# Design review: a minibinder against a YbjQ family protein

The target is a YbjQ family protein from Rhodobacterales. Its site combines a sheet bearing acidic and hydrophobic side chains with a neighboring stretch of helix and loop rich in phenylalanine.

Target sequence: MKNVNGMCVDCYKSTADRAREMAEKTGKTDHQELLTLISQEDAQQQDEIAKITLTTETAPNLKILERLDIVTAECAYGMNVFKDLFASTRDFFGGRSATIQNTMRDSKNTVLYELRREAHWLGANAVVGVDLDYVEIGSGSSSSMILLVASGTAVKADL

Starting binder, 70 residues: SPLSKAEKRAIRKEFLEAMFQFAKVAEEGGDLERMRELVERMRALIRRHPHAFSAELKRMIEDYHRRLNQ

Computed backbone of the complex, before any changes:
């Protein structure tokens, strides 16, 4: 994963790092122009991710052109001590925001977005056979934890 | 060969238990030897069952392994 050029975007890249990379990529030097280009790139990527089709069907009525790989995403929920301890992993377990709501509905939206993002990194436009499952520990105690997991097969489909 | 849904669930529960124990040990004073052992359990689960876990989770656990052994 670390060695995939540009496909595993480091979520911690500073604005300065991103601007430097954009300047190298485009040959531009104006700081405001670079920030605008970064914002446009992020918006385009978010749009592409959001358009990725998810279906639970394992044999959907889609023309599959290429099967790329199994994709998996997880989101941890319901453990405040765990969140505080793993603050650097909140993008991973609670989505990509520092203010992730600690509800099951928000966790489902987060993990399905992350599944789309993994598929997008592979060049997919759809994920088939999507399965959403969870595991829980500490049920009935003051410290419970749920791991919500989404998985599926990333494909290029003729949509 | 692909894992059944029940097998995946059991593997993920074992992983979640190791993460929970890791968090508790870290909160209770951070016994480094116990924390390293728990990270090794998580690494072994990911290595044995690579499609049961995300690429992002693999990276996170490897980062903790690196931090604990520096």
């Amino acid at each position: 994963m670390k060695n995939v050029n540009g496909m595993c975007v480091d979520c911690y890249k500073s604005t300065a790092d991103r601007a430097r990379e954009m300047a190298e990529k485009t040959g531009k030097t104006d700081h405001q122009e670079l920030l605008t280009l970064i914002s446009q790139e992020d918006a385009q990527q978010q749009d592409e991710i959001a358009k990725i089709t998810l279906t639970t069907e394992t044999a959907p009525n889609l023309k599959i052109l290429e099967r790329l790989d199994i994709v998996t995403a997880e989101c941890a929920y319901g453990m405040n001590v765990f969140k505080d301890l793993f603050a650097s992993t909140r993008d991973f377990f609670g989505g990509r925001s520092a203010t992730i709501q600690n509800t099951m509905r928000d966790s489902k939206n987060t993990v399905l977005y992350e599944l789309r993002r993994e598929a997008h990194w592979l060049g997919a436009n759809a994920v088939v056979g999507v399965d959403l499952d969870y595991v829980e520990i500490g049920s009935g105690s003051s410290s419970s934890m749920i791991l919500l997991v989404a998985s599926g097969t990333a494909v290029k489909a003729d949509l | 060969s692909p894992l059944s849904k029940a097998e995946k669930r059991a593997i993920r529960k074992e992983f979640l238990e190791a993460m929970f124990q890791f968090a508790k040990v870290a909160e209770e004073g951070g016994d480094l030897e116990r924390m390293r052992e728990l990270v090794e359990r998580m690494r072994a689960l990911i290595r044995r069952h690579p499609h049961a876990f995300s690429a992002e989770l693999k990276r996170m656990i490897e980062d903790y392994h690196r931090r604990l052994n520096q």

All structures and binding outcomes here are computed, and none is measured. Each mutant is built on and compared with the running best, initially the starting binder.

## Helices 1 and 3 and the loop before helix 3

The first mutant, Phe20Ile, replaces a helix 1 ring lying against target Met79, Ile137 and Ser143. The edit is predicted to be unfavorable for binding. No reliable bound structure emerges, but the shorter, branched isoleucine probably cannot span this patch.

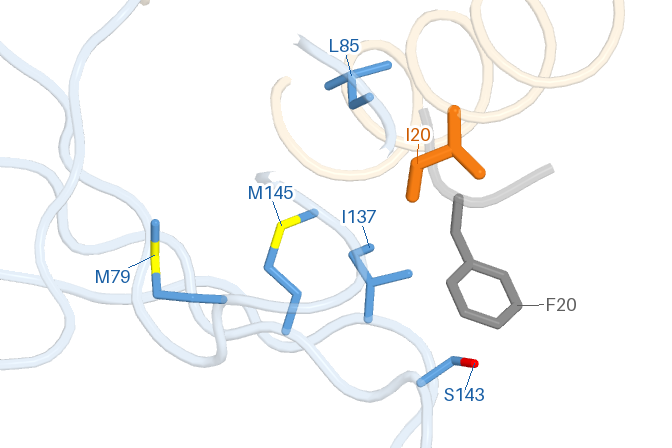
Phe20Ile near target Met79, Ile137 and Ser143, with the old side chain gray, the new one orange and target residues blue. In every panel, a dashed line is a polar contact in that particular model; some don't hold up in repeat predictions, and the text doesn't count them.

Arg12Trp + Glu56Arg changes a helix 1 arginine resting on target Val135 and Val149, and a helix 3 glutamate paired with target Arg117 near Glu114 and Glu118. In this mutant, the modelled interaction is greatly weakened. The binder has no dependable placement, and the two edits' effects cannot be separated.

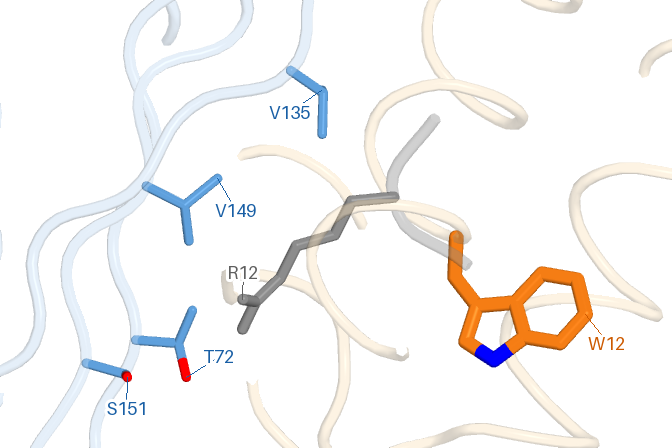
Arg12Trp beside target Val135 and Val149.

Leu57His alters a helix 3 leucine touching target Glu74 and Phe92. With histidine present, the binder's hold is expected to loosen sharply. New contacts are uncertain, though a polar ring plausibly suits the phenylalanine less well than leucine does.

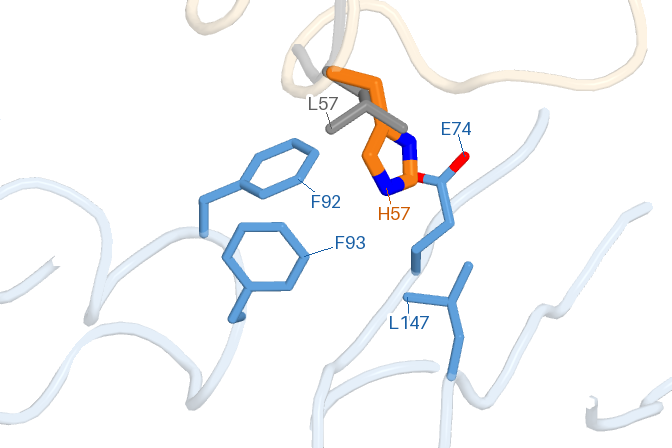
Leu57His among target Glu74, Phe92, Phe93 and Leu147.

Lys5Leu + Arg66Lys replaces a helix 1 lysine that forms a salt bridge with target Asp131 and touches Asp133, plus a helix 3 arginine with no stable target contact. Under these edits, predicted affinity moves downward. The complex is poorly defined; losing the charge pair is the likelier cause, although neither edit is tested alone.

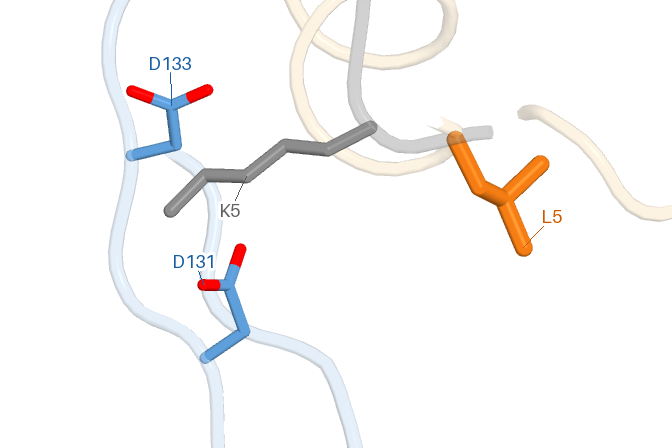
Lys5Leu opposite target Asp131 and Asp133.

His51Met + Tyr64Leu changes a loop histidine that touches target Ile70 and hydrogen-bonds through its backbone to Thr72, and a helix 3 tyrosine against target Phe86 and Thr89. Should both be adopted, the target is expected to be held more weakly. Either ring may supply useful packing, but no trustworthy structure shows which.

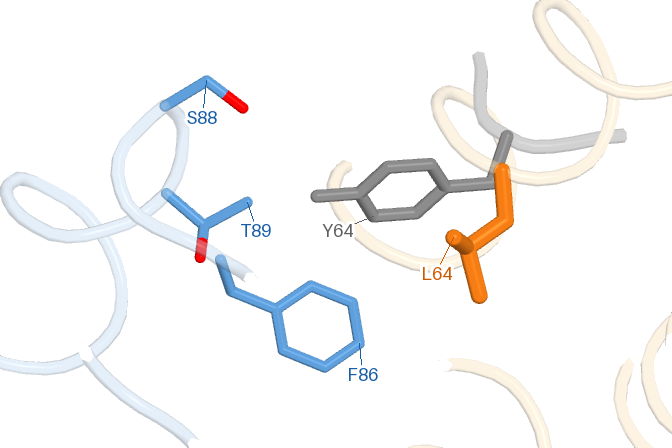
Tyr64Leu near target Phe86, Ser88 and Thr89.

Arg12Lys + Met19Val shortens two helix 1 side chains, the first lying on target Val135 and Val149, the second on Phe82 and Phe93. Binding drops steeply, per the model. The arrangement is unresolved, and reduced reach at either hydrophobic patch could be responsible.

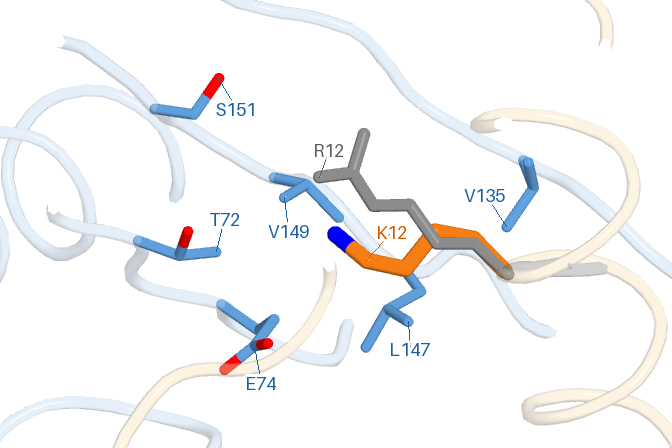
Arg12Lys over target Val135, Leu147 and Val149.

Ala26Ile enlarges a helix 1 alanine that meets target Leu85. The edit is predicted to be strongly unfavorable. The binder finds no convincing position, perhaps because a bulky, branched residue crowds a spot where a methyl group fits.

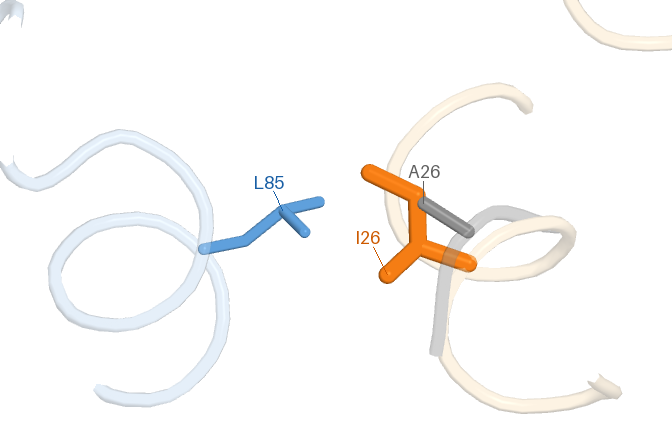
Ala26Ile next to target Leu85.

## Helix 1 along the sheet

Arg12Tyr puts a ring in place of the arginine across target Val135 and Val149. In this mutant, the computed interaction is weakened. Its contacts cannot be assigned, but arginine's long, flexible stem may cover the valines better, while its charge suits the acidic surroundings.

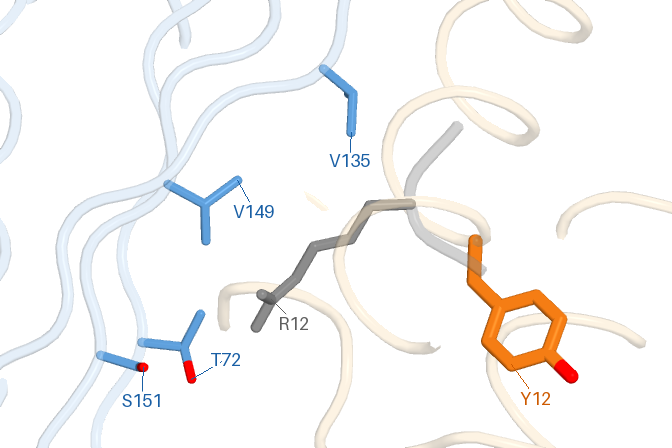
Arg12Tyr with target Thr72, Val135, Val149 and Ser151.

Phe20Tyr adds a hydroxyl to the ring against target Met79, Ile137 and Ser143. With tyrosine present, the binder's hold is predicted to tighten, and this mutant becomes the running best. The ring keeps those partners and adds target Met145. The binder shifts, its Lys13 leaving target Val135 and its Met60 leaving target Phe93. No new hydrogen bond appears, so fuller packing is the likely benefit.

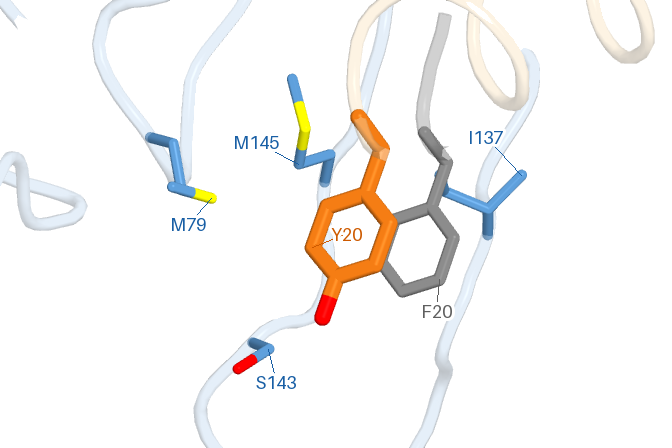
Phe20Tyr among target Met79, Ile137, Ser143 and Met145.

## The hydrophobic center

Ala26Val + Leu57Arg, made with Tyr20 in place, changes an alanine that now lacks a stable contact and a leucine now touching target Glu74 and Phe82. Under this pair, modelled affinity moves downward. Val26 meets target Ser88, while Arg57 keeps target Phe82, hydrogen-bonds to Thr72 and forms a salt bridge with Glu74. The binder shifts, gaining polar contacts along helix 1, but its Arg9 and Arg12 both leave target Val135. The new polar bonds may not repay the lost packing and the cost of burying a charge.

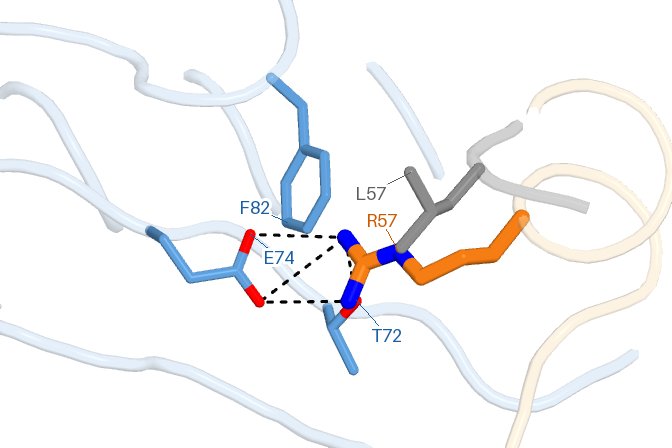
Leu57Arg beside target Thr72, Glu74 and Phe82.

Lys5Arg + Leu16Val alters the lysine paired with target Asp131 and a helix 1 leucine seated on target Val135, Ile137, Met145 and Leu147. Should these edits be adopted, the model has the target held more weakly. Arg5 bridges to both target Asp131 and Asp133, but Val16 reaches only Ile137 and Met145, and binder Tyr20 slips off Ile137. Thinner hydrophobic packing probably outweighs the added salt bridge.

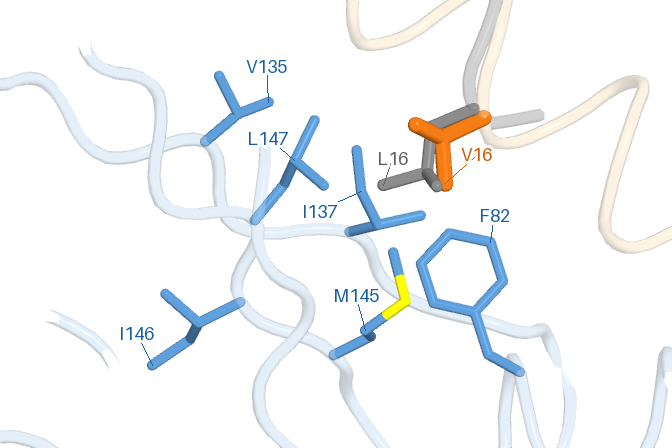
Leu16Val over target Val135, Ile137, Met145 and Leu147.

Tyr20Leu replaces the ring contacting target Met79, Ile137, Ser143 and Met145. Binding drops, per the model. Leucine retains target Ile137 and Met145 and picks up Leu85, but loses Met79 and Ser143. Together with Phe20Ile, this suggests that the patch favors a broad aromatic side chain over a merely hydrophobic one.

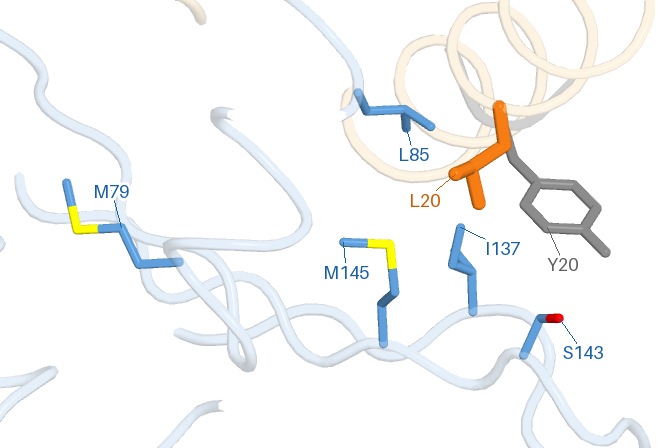
Tyr20Leu with target Met79, Leu85, Ile137 and Met145.

Leu16Phe enlarges the leucine on target Val135, Ile137, Met145 and Leu147. The edit is computed to be highly unfavorable. No reliable complex results, possibly because the ring overfills the space. With the valine mutant also behind, this position appears sensitive to size and shape.

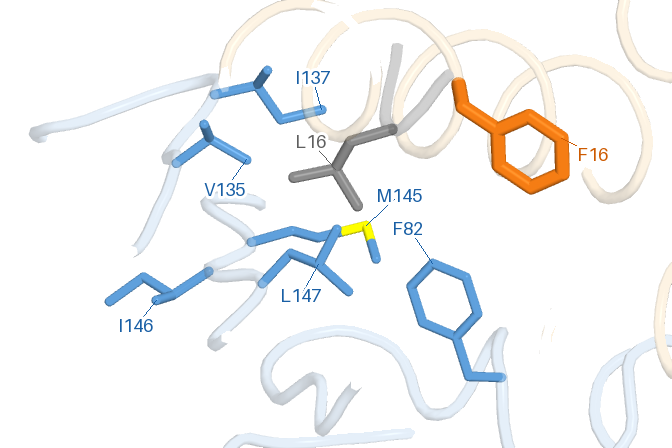
Leu16Phe near target Phe82, Val135, Ile137 and Leu147.

## Helix 3 and the adjoining loop

Arg67Lys exchanges a helix 3 arginine that leans on target Phe86. In this mutant, the predicted interaction is weakened. Lysine makes no lasting contact, and the binder shifts. Since the charge is unchanged, arginine's reach and flat guanidinium group probably matter against the ring.

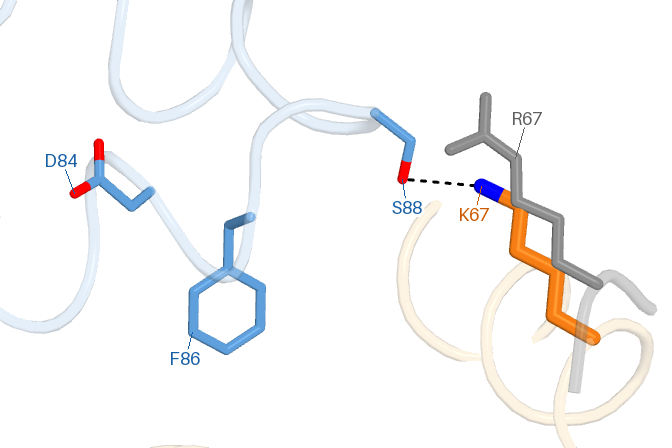
Arg67Lys near target Asp84, Phe86 and Ser88.

Lys5Tyr + Ser54His replaces the lysine paired with target Asp131 and a loop serine whose backbone and side chain both hydrogen-bond to target Glu74. With both present, the hold is expected to loosen greatly. The new geometry is uncertain; a lost salt bridge, a crowded loop or both could explain it.

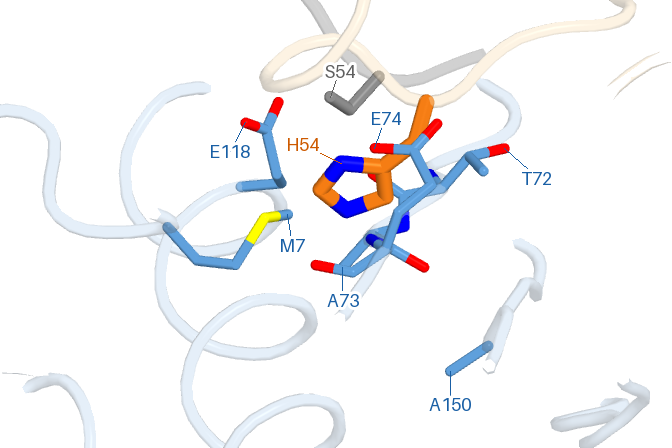
Ser54His among target Thr72, Glu74 and Glu118.

Ala52Leu + Glu56Arg changes a loop alanine grazing target Thr72 and Glu74, and the glutamate that now touches target Met7 and Tyr12, close to the like charges of Glu114 and Glu118. Under these edits, predicted affinity moves sharply upward, giving a new running best. Leu52 still only brushes the same residues. With the binder shifted, Arg56 hydrogen-bonds to the backbone of target Asp91, lies against Phe92 and bonds through its own backbone to Glu118, despite nearing target Arg96. Relief of acidic repulsion and these new contacts are plausible causes, but neither edit is isolated, and Glu56Arg fares poorly alongside Arg12Trp.

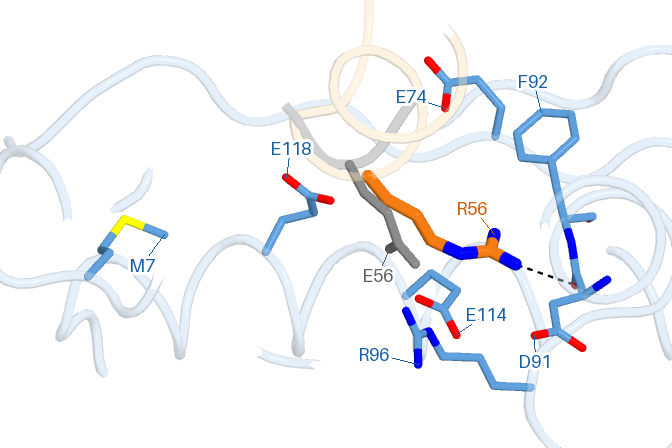
Glu56Arg with target Asp91, Phe92, Arg96, Glu114 and Glu118.

## The whole interface

The best design overall carries Phe20Tyr + Ala52Leu + Glu56Arg. Its predicted binding is far better than the start's, and its interface is modelled with confidence.

Final sequence: SPLSKAEKRAIRKEFLEAMYQFAKVAEEGGDLERMRELVERMRALIRRHPHLFSARLKRMIEDYHRRLNQ

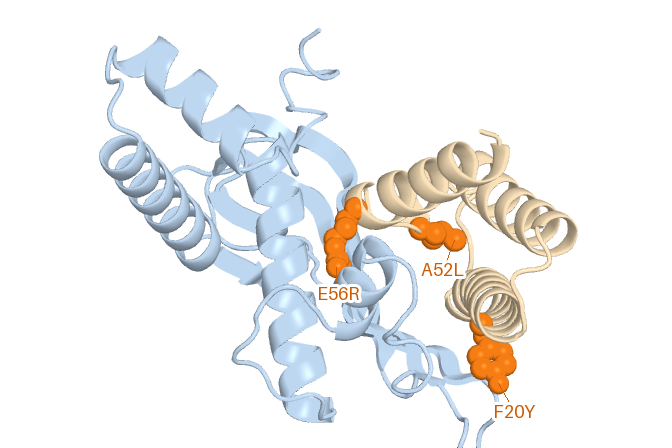
The final complex, with the target pale blue, the binder pale orange and side chains that differ from the start as orange spheres.

On binder helix 1, the predictions favor leucine at 16 and an aromatic ring, preferably tyrosine, at 20, both against target Ile137 and Met145. They also favor arginine at 12 across the sheet's valines and a small residue at 26. On helix 3, they favor leucine at 57 and arginine at 67, although the latter has no steady contact in the final complex.

Paired edits give less direct support to a positive charge at binder position 5 facing target Asp131, and to binder Met19, His51, Ser54, Tyr64 and the combination of Leu52 with Arg56. The predictions argue against resizing 16, removing the ring at 20, enlarging 26 or making 57 polar, and against trading hydrophobic packing for extra salt bridges.